# A nanobody against a HEPN AbiU2-like protein, change by change

The target was a HEPN AbiU2-like domain-containing protein from Flavobacteriaceae.

Target sequence: MYTSKDILFHIKHYENELTESYQLLGFLESGAVKGNTSVAQSSIEEVIKHIKFICFFTSCFLDIASSLRGLVDCDTHWERKFYLKNGFVVIYESVKTFGKHQKEIHSLIKSDFPQLEHRYKVITQNLRKLKKEHKYDKIIATFRNKAGAHYDENFEAYFENLKLIDKPISVKTLSDFANFLMSLIVFWSDLIDIFNNKTEKDMRAAKEKISGNDVTVITADLTNSESNENC

Starting nanobody, numbered sequentially rather than by an antibody scheme: QVQLVESGGGLVQPGGRLRLSCAASGFTFEDYLMQWYRQSPGTERELVAAIMPRGTSTDYGDSVKGRFTISRDNAKTTVYLEMNSLKPEDTATYYCSARRFSDEYWGRGTQVTVSS

Structure prediction before any mutation:
Amino acid sequence: MYTSKDILFHIKHYENELTESYQLLGFLESGAVKGNTSVAQSSIEEVIKHIKFICFFTSCFLDIASSLRGLVDCDTHWERKFYLKNGFVVIYESVKTFGKHQKEIHSLIKSDFPQLEHRYKVITQNLRKLKKEHKYDKIIATFRNKAGAHYDENFEAYFENLKLIDKPISVKTLSDFANFLMSLIVFWSDLIDIFNNKTEKDMRAAKEKISGNDVTVITADLTNSESNENC
Amino acid sequence: QVQLVESGGGLVQPGGRLRLSCAASGFTFEDYLMQWYRQSPGTERELVAAIMPRGTSTDYGDSVKGRFTISRDNAKTTVYLEMNSLKPEDTATYYCSARRFSDEYWGRGTQVTVSS
């Protein structure tokens, strides 16, 4: 199916995308655009919320993609259990967080990006189908106790929880939710492009004011802490 | 119905150029990694080029890097391969592929022959 190299290509790409999104977040939060743009300040504040969402869900994707790569490359049954466990935790946390904010996200889209509302609705419809197909509510019940996420003296409960997720379908479950996370990231990337195109002149002028400051350092710190080792 | 239809193959002289196209339908094209593969008789398929869903990152096989360019037009649901400085060893059937983590689709291929 997907090779380790194909997954690595995705990981490298989205590491870079996260860096760029985090750079943009720092730039907008610095206030450099305030008073220098044709875009209303309330629109900037709403785009900041979208950028925070893409940063979060890109991080979730990187974690589940790393788990999927580990499943392709691992040699032992225990390594398989480890990567499945980590991947299912990502599904739980990402879907819970999306659900918590789903109405707020929809409201922001309708307000400032109505041309994207249909695409957003398709994404939420697909999530509902995935949750039904993969029995998401049962997965949540299994990991609510966190037995699969940490150790305690009741090893039998921990081991039984691991058995629940060590099934042939589980790789497909992780893969389908990885696809869901990718569709969110692509959606928000397009939204940010629309915002950037509307404000290109003002954003360029503000970036020139900041480029001699701390924005480059933030980018280097995010990428350099992990980039110099070939794992 | 998912379809990937390659076109633009043919016979070309060494040093020549071709432009392959792959027209896609039946799926959400903008969500997919698009790839070109090639295969000569008696060999395994090899990756030629890949392009991320938004077209912002590309990857190439070592033997074609600098000579071939992959691009995509999401509005036309089409991926392209510009092939320059063609060599006899580029002779192969070229296949278009669309991939996500749990799905993949393949075209039927188009023949490229580089010969005097």

All structures and effects on binding described here were computed, not measured.

## CDR3 and the target surface around Y2 and N179

The first candidate changed the binder's R to L at position 99, F to I at position 101 and D to H at position 103. R99 had touched target M1 and Y2 and formed a salt bridge with D6. F101 had filled a largely hydrophobic target pocket that included Y2, I7, H10, F61, L68 and A178, while D103 had only grazed target N179.

Carrying these changes, the modelled complex appeared less stable than with the starting design, which remained the running best. L99 kept only target Y2, I101 no longer reached I7, F61 or L68, and H103 made no lasting contact. An underfilled pocket was a plausible cause, though the changes could not be separated.

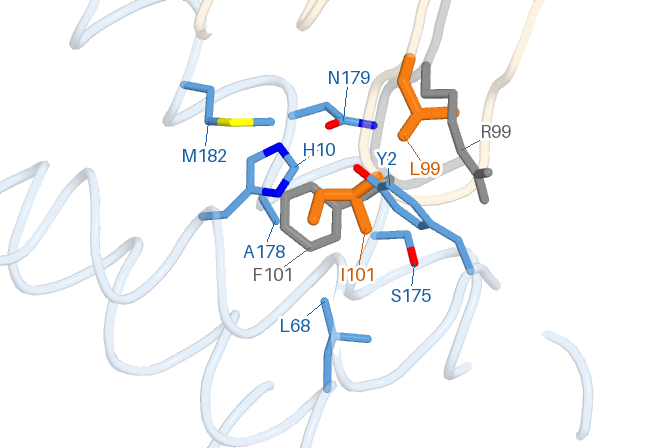
F to I at position 101 and R to L at position 99 near target Y2, H10 and L68, with old side chains gray, new ones orange and target residues blue. Here and below, any dashes link polar atoms that lie close in one sampled model; the text counts only contacts that most of the models share.

Next came R to N at position 100 and E to Q at position 104. R100 had rested against target N179, and E104 had brushed target M1.

With these in place, the target was predicted to be engaged better, and this candidate became the running best. N100 added a hydrogen bond to target N179, while Q104 had no steady partner. The short amide probably suited its asparagine neighbour better than a long, charged arginine had.

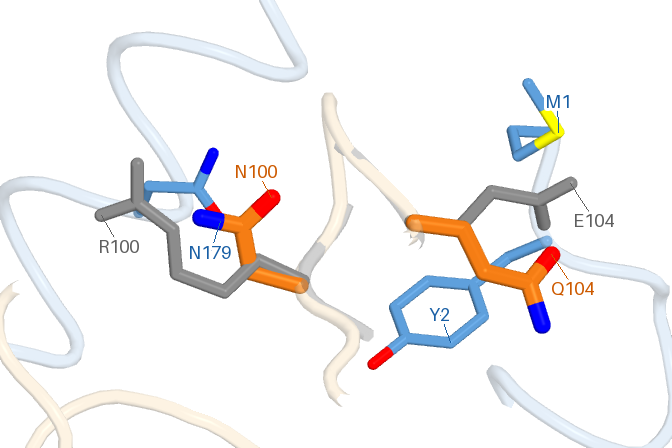
R to N at position 100 and E to Q at position 104, with target M1, Y2 and N179.

The following candidate combined R to F at position 99, F to N at position 101 and S to Q at position 102. R99 had paired with target D6, F101 had occupied the pocket, and S102 had hydrogen-bonded to target D176 and N179.

These changes seemed to hurt predicted binding greatly and were dropped. The binder could not be placed reliably, so there were no new contacts to read. A small polar side chain would be expected to fit the hydrophobic pocket poorly.

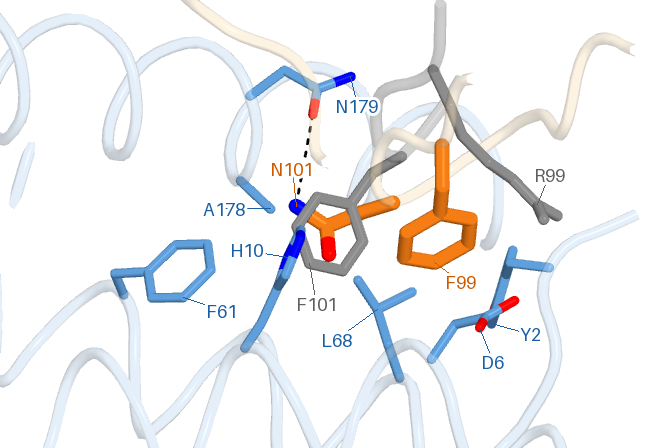
F to N at position 101 and R to F at position 99, with target Y2, D6, F61 and L68.

## Binder positions 54 and 102 and the target's aspartates

One candidate paired R to V at position 54 with S to G at position 102. In CDR2, R54 had lain along target V186 and S189, bonded to the S189 backbone and formed salt bridges with D190 and D193. S102 had bonded to target D176 and N179.

Carrying this pair, the predicted complex appeared far less stable than with the running best. V54 hardly reached the target, and G102 held no steady contact. Shortening the side chains had probably removed polar anchors from both loops at once.

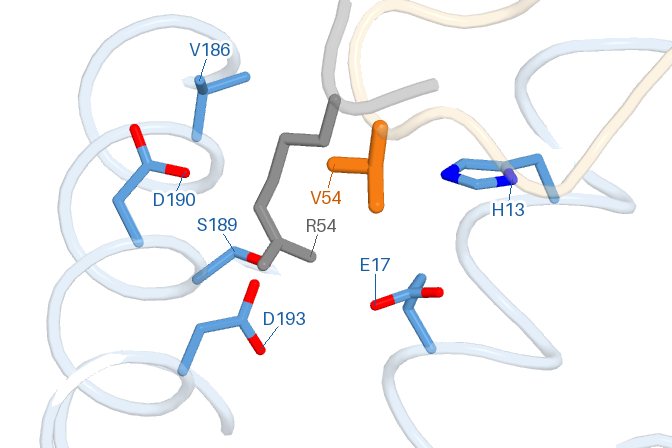
R to V at position 54, with target V186, S189, D190 and D193.

The same residues, with their links to the target's aspartates, were then changed differently: R to F at position 54 and S to D at position 102.

With these in place, the target was engaged far worse in the model than by the running best. F54 touched only target V186. D102 gained a salt bridge with target K172 and hydrogen bonds to S175 and N179, but sat close to the negative D176. That repulsion and the missing arginine likely outweighed the gains.

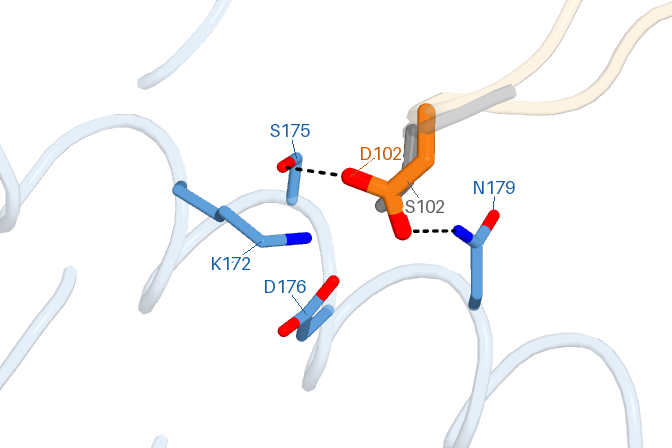
S to D at position 102, with target K172, S175, D176 and N179.

Another candidate carried R to Y at position 54, S to R at position 102 and Q to Y at position 104. R54 had paired with target D190 and D193, S102 had bonded to D176 and N179, and Q104 had lacked a partner.

The combination seemed to hurt predicted binding and was set aside. Y54 lay against target M182 and V186, and Y104 grazed M1. R102 formed a salt bridge with target D176 but approached the positive K172. Because opposite charges flank position 102, either charge placed there probably met some repulsion, and tyrosine could not replace the salt bridges of R54.

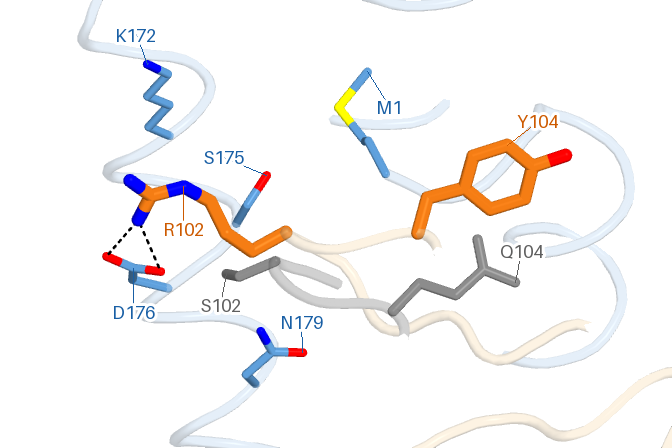
S to R at position 102 and Q to Y at position 104, with target M1, K172 and D176.

Then came D to N at position 31, R to Y at position 54 and N to D at position 100. D31, in CDR1, had touched target S183, R54 had held the acidic patch at D190 and D193, and N100 had bonded to target N179.

Carrying these changes, the computed complex appeared less stable, and the running best stood. N31 and D100 kept their predecessors' contacts, while Y54 hydrogen-bonded to target D193 and the S189 backbone. The clearest loss was the salt bridges, suggesting that neutral hydrogen bonds were an incomplete substitute for positive charge here.

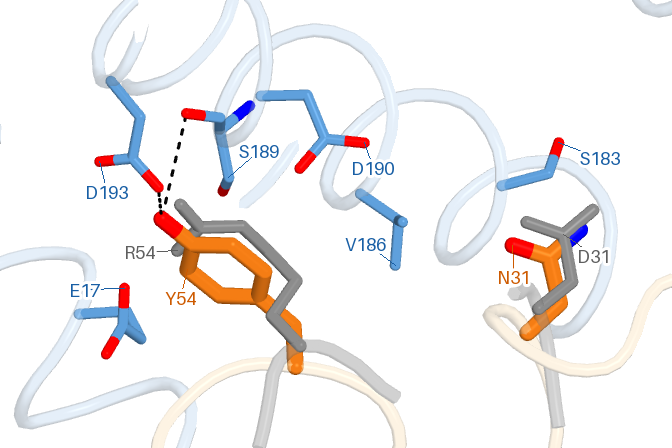
R to Y at position 54 and D to N at position 31, with target S183, S189, D190 and D193.

## Around target D6, F9 and S183

The next changes were M to E at position 52 and R to G at position 99. M52 had leaned on target F9, H10 and H13, and R99 had contacted target M1, Y2 and D6.

With both in place, the target was predicted to be engaged about as well as by the running best, which was retained. E52 still touched target F9 and H13. The salt bridge to target D6 vanished, but binder Q35 and L33 now contacted that residue, and the backbones of G99 and N100 bonded to target Y2. Neighbours may therefore have compensated for the arginine.

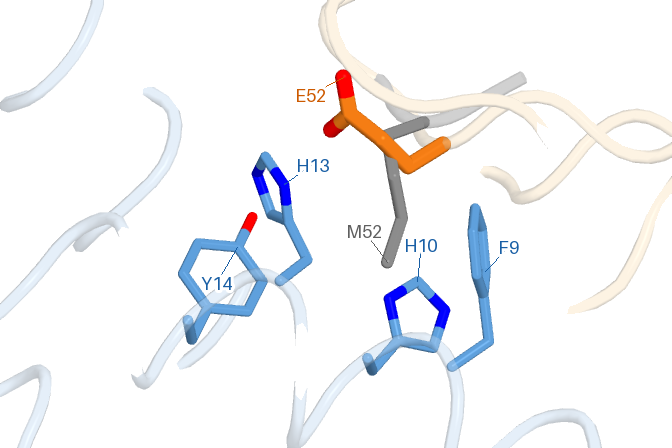
M to E at position 52, with target F9, H10, H13 and Y14.

A further candidate brought E to D at position 30, R to F at position 99 and Q to W at position 104. E30 had formed a salt bridge with target R119, as R99 had with target D6, while Q104 had been free.

These changes seemed to weaken predicted binding and were not kept. The shorter D30 lost target R119, F99 settled against target Y2 and H10, and W104 against M1 and Y2. Binder Q35 again bonded to target D6, but the added contacts apparently did not repay the loss of charge pairing at both sites.

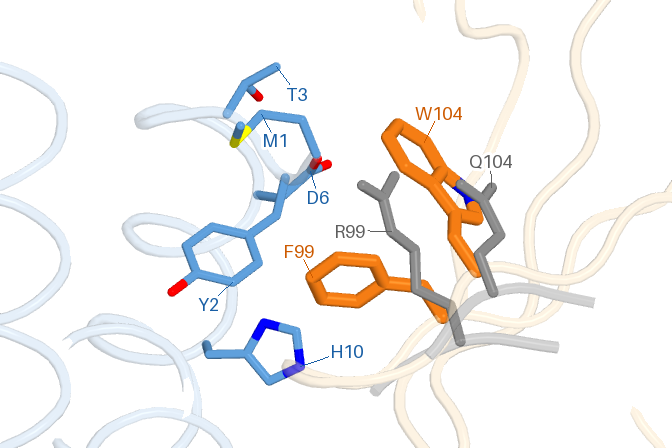
R to F at position 99 and Q to W at position 104, with target M1, Y2, D6 and H10.

After that came D to E at position 31, A to V at position 50 and Q to L at position 104. D31 had touched target S183, A50 had just reached target F9, and Q104 had made no lasting contact.

Carrying these, the modelled complex appeared about as stable, so the running best stayed. E31 extended to target V186, V50 sat against target F9, and L104 remained unengaged. The extra packing seemed to be worth little.

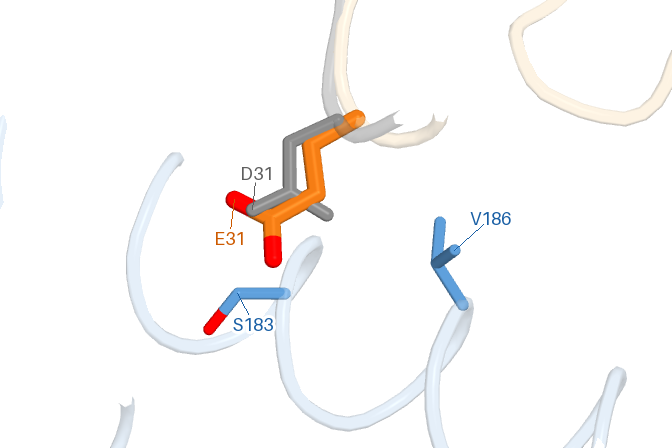
D to E at position 31, with target S183 and V186.

## CDR2 and the pocket around binder F101

The next candidate combined M to I at position 52, P to L at position 53 and F to Y at position 101. M52 had contacted target F9, H10 and H13, P53 had skimmed target M182 and V186, and F101 had sat in the pocket.

With these in place, predicted engagement of the target was far worse than by the running best. I52 kept the same partners, and L53 leaned on target M182. Y101 stayed in the pocket and hydrogen-bonded to target H10, but lost I7. The contacts did not readily explain so large a drop. Burying a hydroxyl may have been costly, or removing proline may have loosened CDR2.

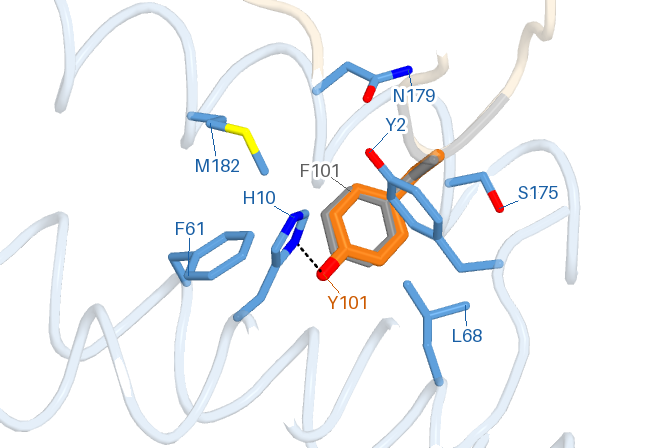
F to Y at position 101, with target Y2, H10, F61 and L68.

Another paired D to N at position 31 with M to E at position 52. D31 had rested on target S183, and M52 on target F9, H10 and H13.

The pair seemed not to matter for predicted binding and was not carried forward. N31 kept target S183, while E52 gave up target H10 and gained a hydrogen bond to H13. The small gains and losses probably balanced.

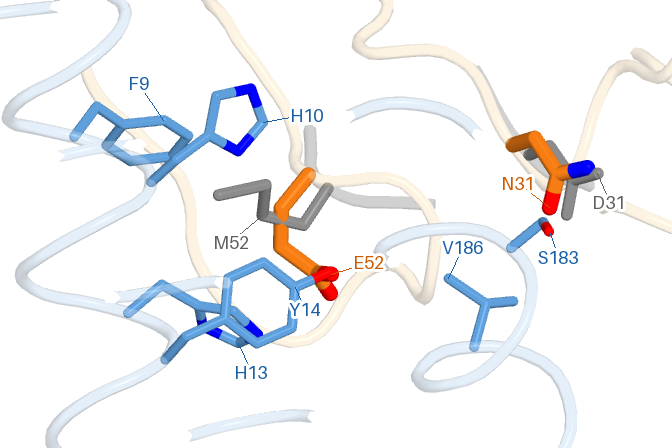
M to E at position 52 and D to N at position 31, with target F9, H13 and S183.

Next were D to E at position 31, R to S at position 54 and S to P at position 102. D31 had touched target S183, R54 the acidic patch, and S102 target D176 and N179.

Carrying these changes, the complex was predicted to be far less stable than with the running best, and no dependable binding arrangement emerged. Since E31 had been tolerated earlier, suspicion fell on the other changes. Serine cannot form the salt bridges of R54, and proline lacks a hydroxyl and constrains the backbone.

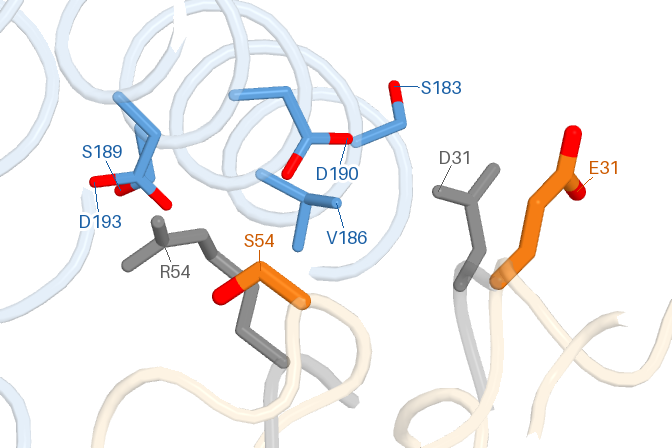
R to S at position 54 and D to E at position 31, with target S183, D190 and D193.

The following candidate changed N to H at position 100 and F to Y at position 101. N100 had bonded to target N179, and F101 had reached target I7, F61 and L68 within the pocket.

With these in place, the target was engaged far worse in the prediction, and the running best was unchanged. The binder's placement was too uncertain to assign contacts. Both candidates containing Y101 had now fared very poorly, which suggested that the pocket disfavored the hydroxyl, although that change was never made alone.

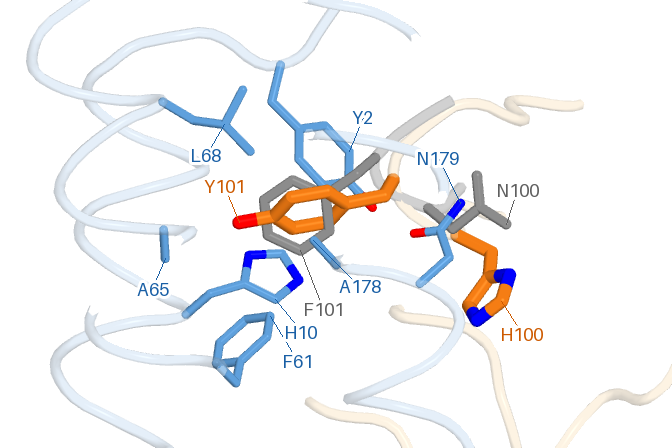
F to Y at position 101 and N to H at position 100, with target F61, A65, L68 and N179.

## The rim around target H13, D193 and S183

One candidate joined M to E at position 52, T to R at position 56 and R to K at position 99. M52 had touched target F9, H10 and H13, T56 had grazed H13 and E17, and R99 had contacted M1, Y2 and D6.

Together these seemed to help predicted binding, and the candidate became the running best. R56 formed a salt bridge with target D193, E52 hydrogen-bonded to target H13, and K99 preserved the charge pairing with target D6. As E52 had previously appeared in neutral candidates, the added positive charge at the acidic patch was a likely contributor, though K99 could have shared the credit.

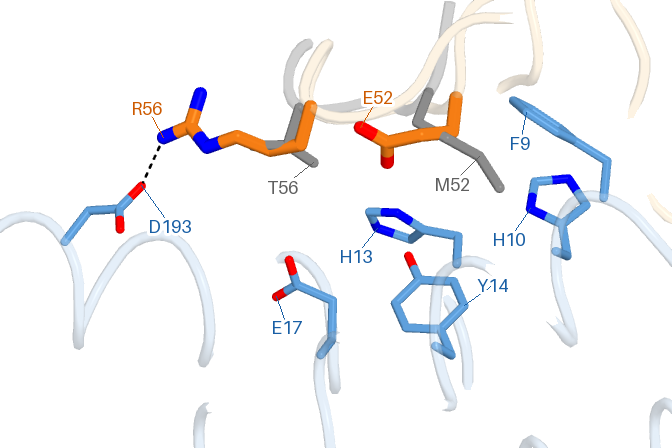
M to E at position 52 and T to R at position 56, with target F9, H13, E17 and D193.

Onto that design went D to N at position 31, Y to W at position 32 and Q to E at position 104, restoring the original glutamate. D31 had touched target S183, Y32 had lacked a steady contact, and Q104 had brushed target M1.

Carrying these changes, the modelled complex appeared more stable than with the running best, and they were kept. N31 still touched target S183, W32 found no steady partner, and E104 hydrogen-bonded to the backbone of target M1. That bond may have helped, but an earlier candidate had improved while losing E104, so the contacts explained this gain only partly.

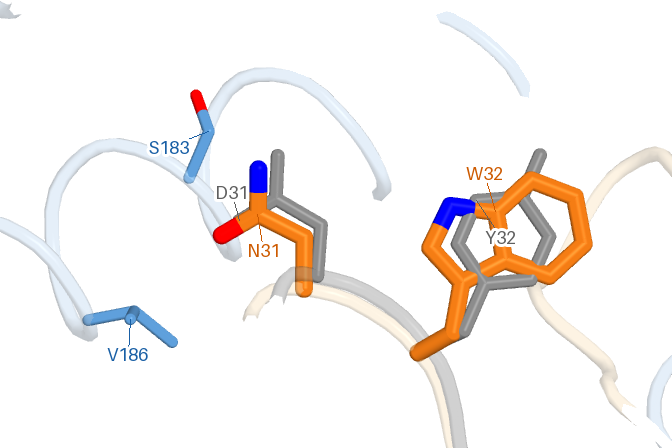
D to N at position 31 and Y to W at position 32, with target S183 and V186.

## The whole interface

That last candidate was the overall best, with a confidently modelled interface and far better predicted binding than the start. It differed from the starting nanobody by carrying N31, W32, E52, R56, K99 and N100.

Final sequence: QVQLVESGGGLVQPGGRLRLSCAASGFTFENWLMQWYRQSPGTERELVAAIEPRGRSTDYGDSVKGRFTISRDNAKTTVYLEMNSLKPEDTATYYCSAKNFSDEYWGRGTQVTVSS

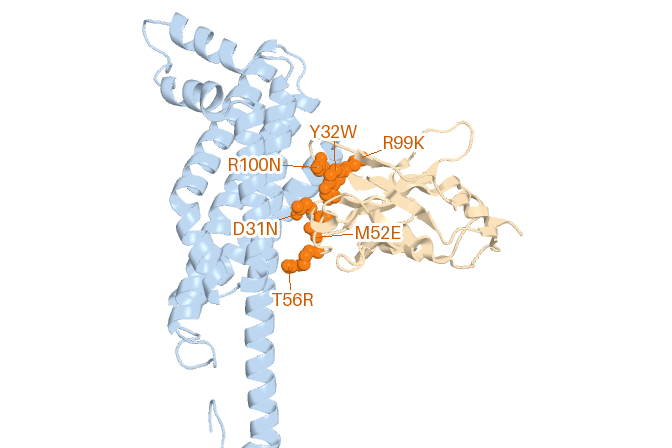
The final complex, with the target pale blue, the binder pale orange and side chains that differ from the start as orange spheres.

The predictions favored a binder anchored by phenylalanine at position 101, in the hydrophobic pocket, and arginine at position 54, against target D190 and D193. They also favored a small, neutral hydrogen-bonding serine at position 102, beside target D176 and N179. Every candidate that replaced any of these fared worse, although changes always came in groups, so individual roles remained inferences.

Around that core, the predictions favored asparagine at binder position 100 beside target N179, arginine at position 56 near target D193, and a positive side chain at position 99 near target D6, though glycine was tolerated there. Binder positions 31 and 52 accepted some variety. The predictions argued against smaller or more polar residues at position 101, uncharged ones at position 54, charge, glycine or proline at position 102, and trading salt bridges for hydrophobic bulk at the rim.